Student: The target is a nucleotide-binding universal stress protein of the UspA family, from Actinophytocola.

Target sequence: MRDYEVGKDGLAVIVVGVDGTPRALHAAAWASGLARRERARLVFVYVEPITSPAYWSPFGMATAAEAANELVAELRRTVADYLGSMGVQWELVHHRGDPAHGLEKVAEELHADCIVVGRGGGGVAKFLINDARRPVVVVP

Starting nanobody: QVQLVESGGGLVRTGGSLRLSCAASGSITRFFQRKWYRQAPGLQREWIATIFYFLPNIYASSVEGRFTGSRENEETVYLYLNNLEPEDTAVYYCEVYSVREERAYWGQGTQVTVSS

This is the structural model for those sequences.
Amino acid sequence: MRDYEVGKDGLAVIVVGVDGTPRALHAAAWASGLARRERARLVFVYVEPITSPAYWSPFGMATAAEAANELVAELRRTVADYLGSMGVQWELVHHRGDPAHGLEKVAEELHADCIVVGRGGGGVAKFLINDARRPVVVVP
Amino acid sequence: QVQLVESGGGLVRTGGSLRLSCAASGSITRFFQRKWYRQAPGLQREWIATIFYFLPNIYASSVEGRFTGSRENEETVYLYLNNLEPEDTAVYYCEVYSVREERAYWGQGTQVTVSS
């Protein structure tokens, strides 16, 4: 089993975690610049936190799911407008699960060269640093 | 329901400056984007700037370098108009888009008139 390859030039796939918070969006802007310079594909990953208390009842589940769909639509619209002329290949993945585990899983499936996250959101960066098989960039 | 109110327009000489503001109110939560448009008499409404919540702003080429946007808070954004020219004469509008309602909301506009 292989982690990232040390000493390999360039980046091909960059995964950035987004959740609509200010710090996540700042990290996304940083990752966008990196992707442009590296000519890498940029994959925005939103993990809908279905493991959170909001999902413990049928009403909470429905409300939380609708809010997640609205957030994803808003994120997709915002990223499309921001990246519109940058020439970066990008996509947005909506994954459902635990935020930290889900981000790691998507990055593994995509063979991402690194994961970019913002500082401060719920311990996701701490989990990734402890268990990731690839470089993690934490943007303040 | 979202309500937008633009202000800060007026009459100014060529080379002058103005600060426009756009204040949002209503039951809306957060806006990732606030857009500025303008409409000169007899012309189509023209996009000129997008003020992002936490991303660098983007501008139309016709105003880049002369106009600067900023966000004061979640409700209010500004557009600083510098080195104004007669061609900048227009009604200036701000806009937000509601993903939930799949529609845009506009203010009533504020008139900017640049004289020789």
């Amino acid at each position: 089993m292989r982690d990232y390859e040390v000493g390999k030039d360039g980046l091909a796939v960059i995964v950035v975690g987004v959740d609509g918070t200010p710090r996540a969006l700042h990290a996304a802007a940083w990752a966008s610049g990196l992707a442009r310079r590296e000519r890498a594909r940029l994959v925005f990953v939103y993990v809908e936190p279905i493991t959170s208390p909001a999902y413990w009842s049928p009403f909470g589940m429905a409300t939380a799911a609708e809010a997640a769909n609205e957030l994803v639509a808003e994120l997709r619209r915002t990223v499309a407008d921001y990246l519109g002329s940058m020439g970066v290949q990008w996509e947005l993945v909506h994954h459902r699960g635990d935020p930290a585990h889900g981000l790691e899983k998507v990055a593994e499936e995509l063979h991402a060269d690194c994961i970019v996250v913002g500082r401060g959101g719920g311990g996701v960066a701490k989990f990734l640093i402890n268990d990731a098989r690839r470089p993690v960039v934490v943007v303040p | 329901q979202v309500q937008l109110v633009e202000s800060g327009g007026g009459l100014v000489r060529t080379g002058g400056s103005l600060r426009l503001s756009c204040a949002a109110s209503g039951s809306i939560t957060r806006f990732f984007q606030r857009k500025w448009y303008r409409q000169a008499p007899g012309l189509q409404r023209e996009w000129i700037a997008t003020i992002f919540y936490f991303l660098p702003n983007i501008y139309a080429s016709s105003v880049e370098g002369r106009f600067t946007g900023s966000r004061e808070n979640e409700e209010t954004v500004y557009l600083y108009l510098n080195n104004l020219e007669p061609e900048d004469t227009a009604v200036y509008y701000c806009e937000v888009y509601s993903v939930r309602e799949e529609r845009a909301y506009w203010g009533q506009g504020t008139q900017v008139t640049v004289s020789s």

Tutor: All structures and binding outcomes here come from prediction, not measurement.

Student: Trial 1 makes F52Y and L55M in the nanobody's CDR2, numbering sequentially along each chain. F52 rests on the target's T78, D81 and Y82, and L55 on A29 and Y82. What happens?

Tutor: The variant is predicted to bind better and becomes the template for further mutations. Y52 hydrogen-bonds to D81, while M55 also reaches the target's S32. The added hydroxyl and longer side chain may both help.

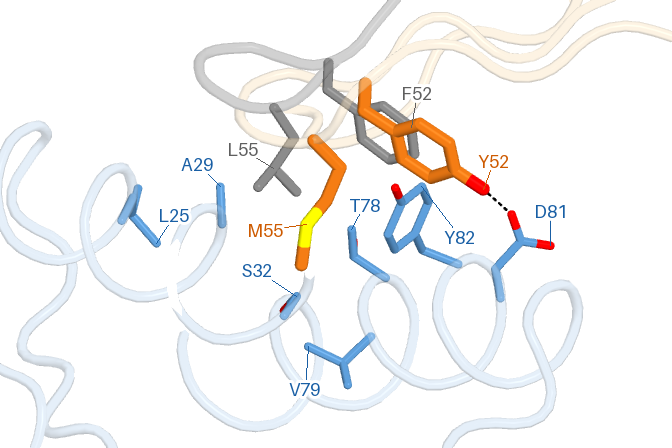
F52Y and L55M near target A29, S32, D81 and Y82, with old side chains gray, new ones orange and target residues blue. Dashes in these pictures mark polar contacts in a single prediction; the text goes by what most predictions agree on, which may be fewer bonds.

Student: Trial 2 tries Y97W and R100T in CDR3. Y97 lies against target R77, and R100 forms a salt bridge with E70.

Tutor: It scores below the template. W97 still meets R77 and T100 touches E70, but the charge pairing is gone, which is the likeliest cost.

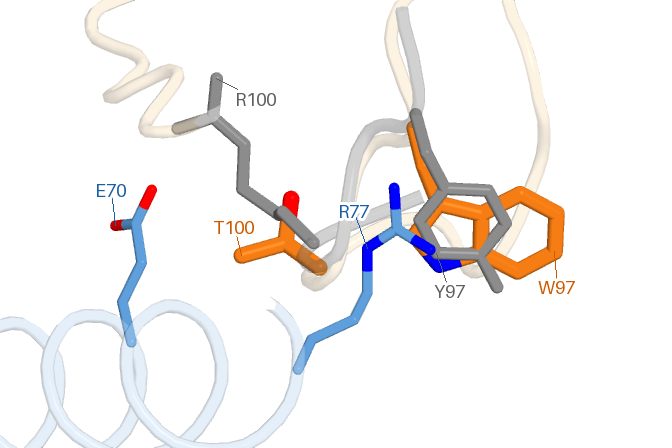
Y97W and R100T beside target E70 and R77.

Student: Trial 3 combines Y52R, Y53A and Y97W. These tyrosines contact target T78, D81 and Y82; L25; and R77, respectively.

Tutor: It is predicted to bind far worse. No reliable pose emerges, so contacts cannot tell us why.

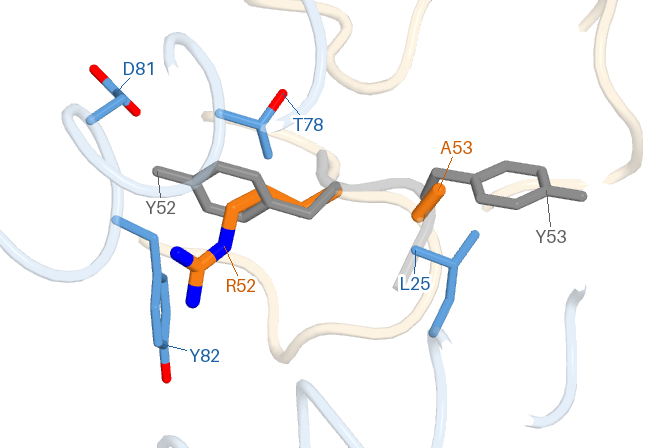
Y52R and Y53A, laid onto the template's pose, near target L25, D81 and Y82.

Student: What about R30Y and F54G in trial 4? R30, in CDR1, hydrogen-bonds to the backbone of target G20, and F54 covers L25, L75 and T78.

Tutor: The modelled interface improves, and this becomes the template. Y30 lies along target E70, L71 and E74, and the backbone of G54 hydrogen-bonds to H26. Glycine may let the loop approach that helix, though either mutation could supply the gain.

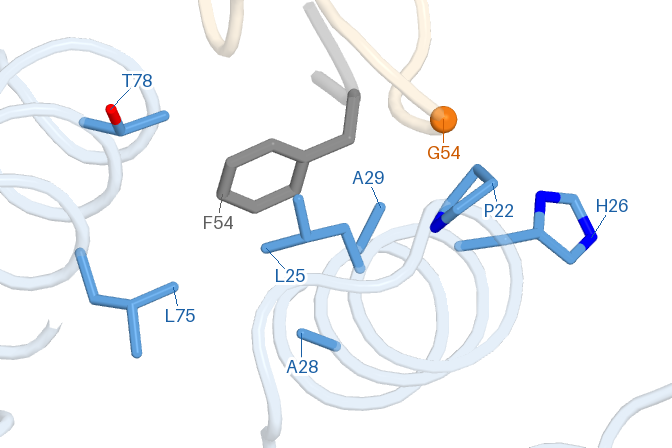
F54G near target L25, H26, L75 and T78.

Student: Trial 5 makes Y52F, P56G and V99Y. Y52 bonds to target D81 and the Y82 backbone, P56 touches Y82, and V99 meets A73, E74 and R77.

Tutor: This underperforms in silico. F52 lacks those hydrogen bonds, G56 only grazes Y82, and Y99 trades packing for a backbone bond to E74. A looser hold around Y82 may be responsible.

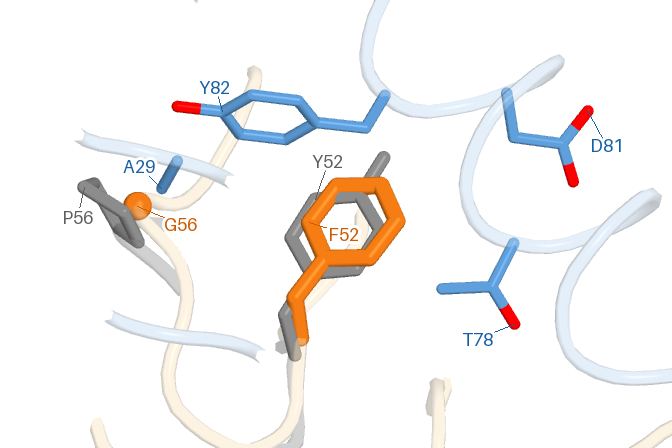
Y52F and P56G near target A29, D81 and Y82.

Student: Trial 6 brings F32K and Y53R. F32 nestles among target G20, L25, L71, E74, L75 and T78, while Y53 touches P22.

Tutor: The modelled interface deteriorates sharply. R53 still reaches P22, but K32 contacts only E74. A charged side chain probably suits that leucine-rich patch poorly.

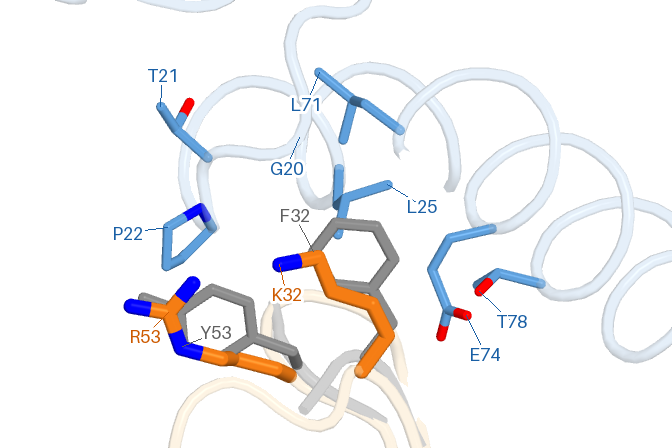
F32K and Y53R near target P22, L25, L71 and E74.

Student: In trial 7, F32T changes the same residue, and K35N replaces a lysine salt-bridged to target D81.

Tutor: It scores far below the template, with no dependable pose. Losing both hydrophobic bulk and a charge pair is a plausible cause, but there are no contacts to confirm it.

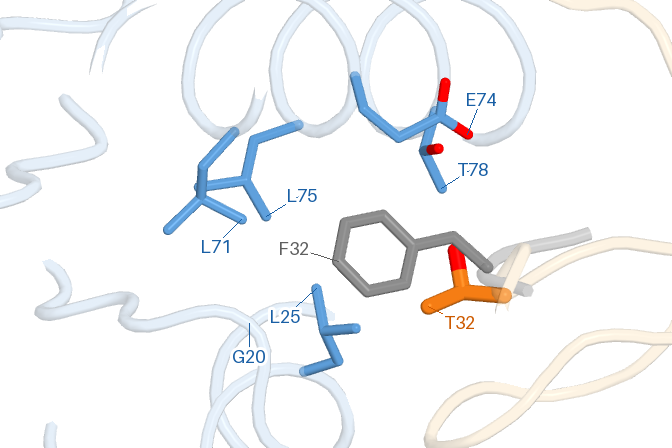
F32T, laid onto the template's pose, near target L25, L71 and L75.

Student: Trial 8 has Y30L, F32Y and T50K. Y30 lies on target E70, L71 and E74, F32 fills the leucine patch, and T50 only brushes D81.

Tutor: Predicted binding is worse. K50 gains a salt bridge to D81 and Y32 a bond to the G20 backbone, but Y32 leaves L75 and L30 hardly reaches the target. The lost packing may outweigh the new bonds.

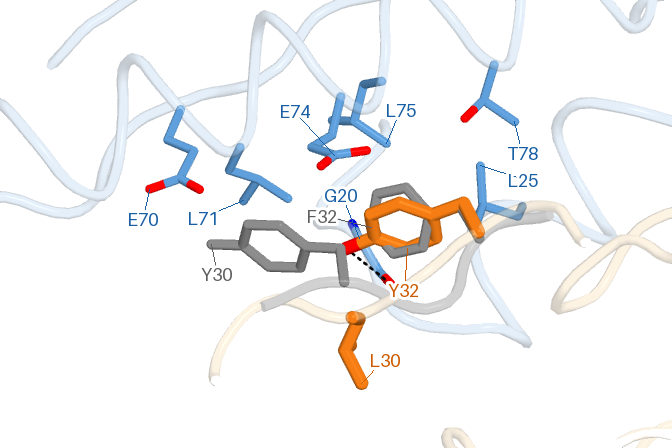
F32Y and Y30L near target G20, E70, L71 and L75.

Student: Trial 9 makes F32L, Y53S and I58K. F32 occupies that patch, Y53 touches target P22, and I58 just grazes D81 and Y82.

Tutor: It outperforms the template in silico and replaces it. L32 retains target L25, E74, L75 and T78, while S53 makes little contact. K58 rests on Y82 and hydrogen-bonds to the backbones of D81 and Y82. Lysine could suit the exposed carbonyls near a helix end, although its contribution isn't isolated.

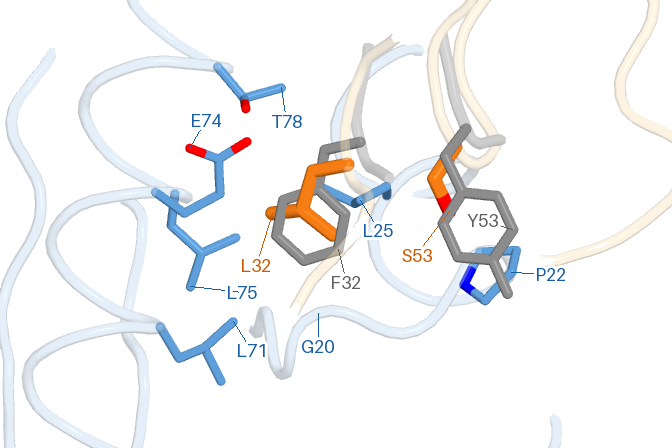
F32L and Y53S near target P22, L25, L75 and T78.

Student: Trial 10 tries L32Y and G54Q. L32 sits on target L25, E74, L75 and T78, and G54 bonds to H26, including backbone to backbone.

Tutor: This scores lower. Y32 adds contacts with G20 and L71, and Q54 reaches P22, but the backbone-to-backbone bond with H26 disappears. A side chain at 54 may hinder that close approach.

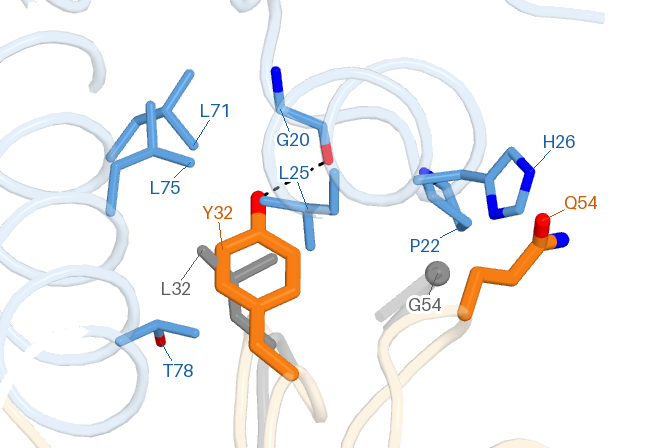
L32Y and G54Q near target G20, P22, L25 and H26.

Student: Trial 11 combines T29K, G54Q and P56A. T29 hydrogen-bonds to target E70, G54 to H26, and P56 leans on Y82.

Tutor: It is predicted to bind much worse. K29 finds no stable partner, Q54 touches P22 and H26 without the hydrogen bonds, and A56 scarcely meets Y82. The K35 salt bridge to D81 also goes, so the damage seems widespread.

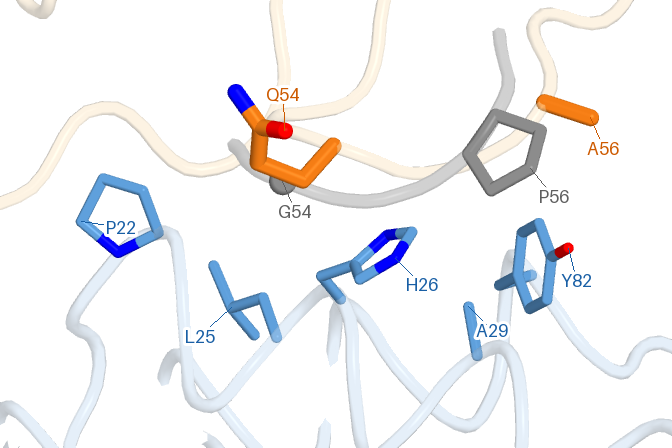
G54Q and P56A near target P22, H26 and Y82.

Student: And G54H, M55A and V99R in trial 12? G54 holds target H26, M55 spans L25, A29 and Y82, and V99 touches A73 and E74.

Tutor: The variant underperforms badly in silico. H54 bonds to target R23 and the P22 backbone but loses the backbone-to-backbone link with H26. A55 keeps only L25, and R99 only A73. The new polar contacts apparently cannot offset these losses.

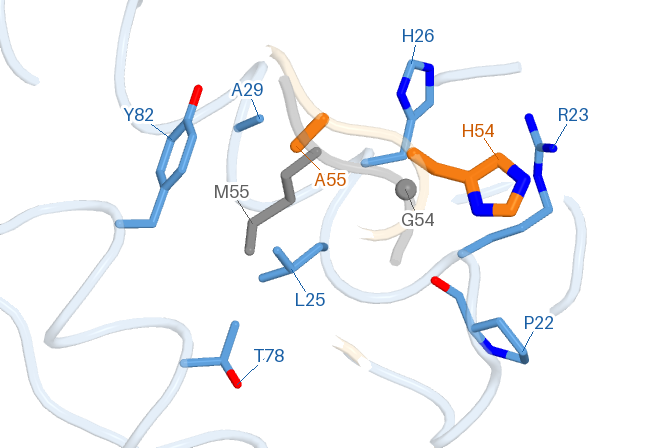
G54H and M55A near target P22, R23, H26 and Y82.

Student: Trial 13 makes Y30L, Y52L and R100P. Y30 covers target E70 and L71, Y52 meets T78, D81 and Y82, and R100 pairs with E70.

Tutor: The modelled interface deteriorates greatly. L30 makes only glancing contact, L52 keeps just Y82, and P100 touches E70 without a salt bridge. The leucines are probably too short to replace these tyrosines.

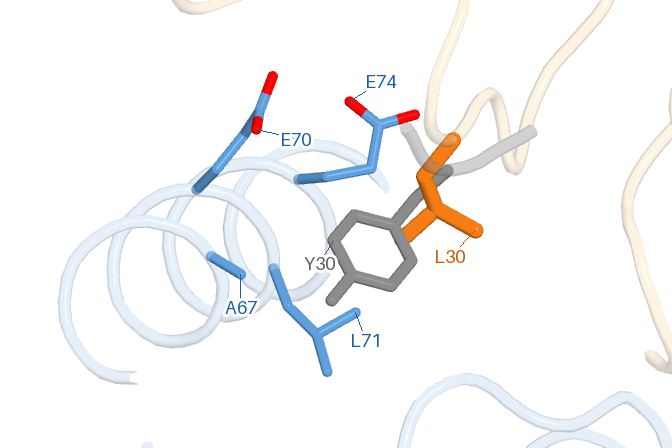
Y30L near target E70, L71 and E74.

Student: Trial 14 pairs Y52F with P56I. Y52 hydrogen-bonds to target D81 while touching T78 and Y82, and P56 also meets Y82.

Tutor: It scores far below the template. F52 keeps the packing but loses the bond, while I56 spreads onto H26 and A29. The binder's K35 also sits near the like-charged target R77. The missing hydroxyl, or the loss of proline's rigidity, could be responsible.

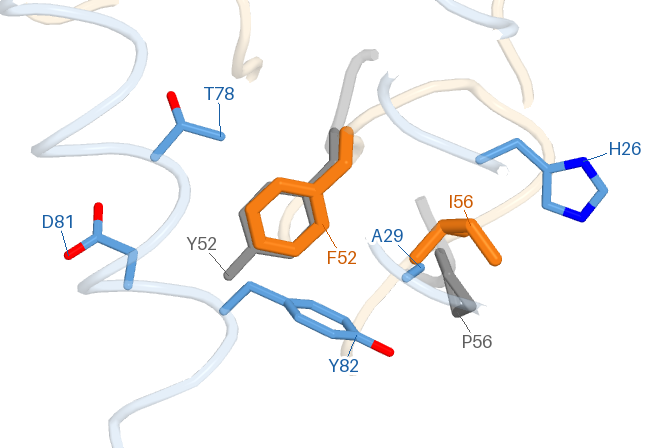
Y52F and P56I near target H26, A29, D81 and Y82.

Student: Trial 15 has L32T, K35H and Y52V. L32 occupies the leucine patch, and K35 and Y52 both engage target D81.

Tutor: Predicted binding is far worse, and no trustworthy pose appears. Removing those D81 partners while making position 32 polar may be too much, but that is conjecture.

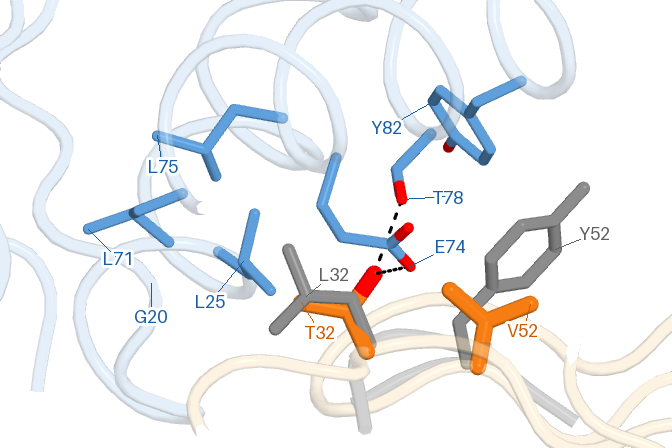
L32T and Y52V with target L25, L75, D81 and Y82.

Student: Trial 16 tries L32W, P56R and Y97S. L32 touches target L25, E74, L75 and T78, P56 rests on Y82, and Y97 on R77.

Tutor: It underperforms in silico. W32 gains G20 and L71 but leaves T78, R56 hardly contacts Y82, and S97 swaps packing for a backbone bond to R77. The binder's Q33 and Y52 also lose T78, suggesting a poorer fit along that helix.

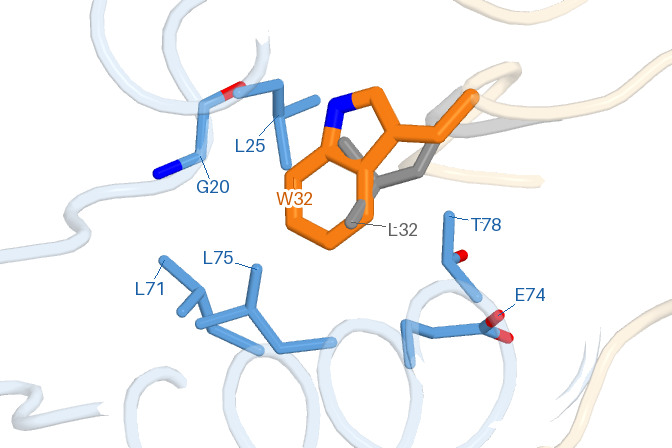
L32W near target G20, L25, L71 and T78.

Student: Trial 17 makes Y52V and K58N. Y52 contacts target T78, D81 and Y82, and K58 bonds to the D81 and Y82 backbones.

Tutor: This is predicted to bind far worse. V52 retains only T78, and N58 loses the bonds. Both side chains seem too short to hold D81 and Y82.

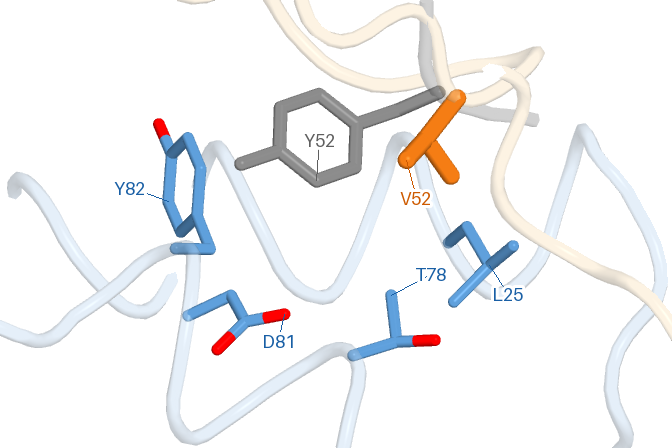
Y52V near target T78, D81 and Y82.

Student: Which design comes out best overall?

Tutor: The template from trial 9, carrying R30Y, F32L, F52Y, Y53S, F54G, L55M and I58K. It scores far above the start, with a confidently predicted interface.

Final nanobody: QVQLVESGGGLVRTGGSLRLSCAASGSITYFLQRKWYRQAPGLQREWIATIYSGMPNKYASSVEGRFTGSRENEETVYLYLNNLEPEDTAVYYCEVYSVREERAYWGQGTQVTVSS

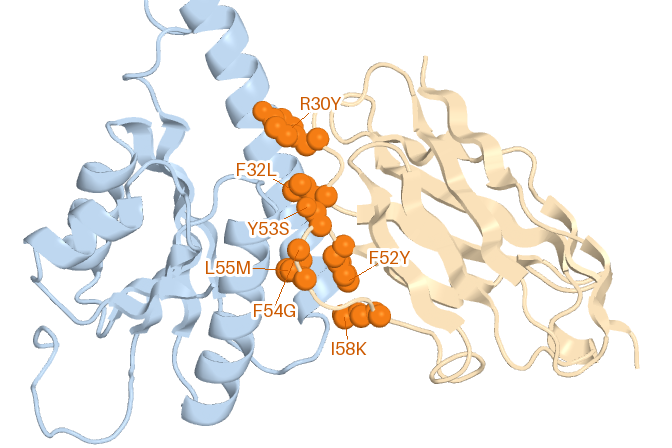
The final complex, with the target pale blue, the binder pale orange and the changed side chains as orange spheres.

Student: So what does this target want from a binder?

Tutor: Mutations always came in groups, so individual roles are inferred. Around target D81 and Y82, the predictions favor tyrosine at binder position 52 for packing and hydrogen bonding, long lysines at 35 and 58, methionine at 55 and proline at 56. They favor leucine or phenylalanine at 32 against target L25 and L75, and glycine at 54 beside H26. Near target E70, they favor T29 as a hydrogen-bond partner, an aromatic Y30 and a positive R100, with Y97 and V99 packing farther along that helix.

They disfavor polar or oversized residues at 32, replacing Y52 or P56, crowding the final loop at 54, and giving up the salt bridges to D81 and E70.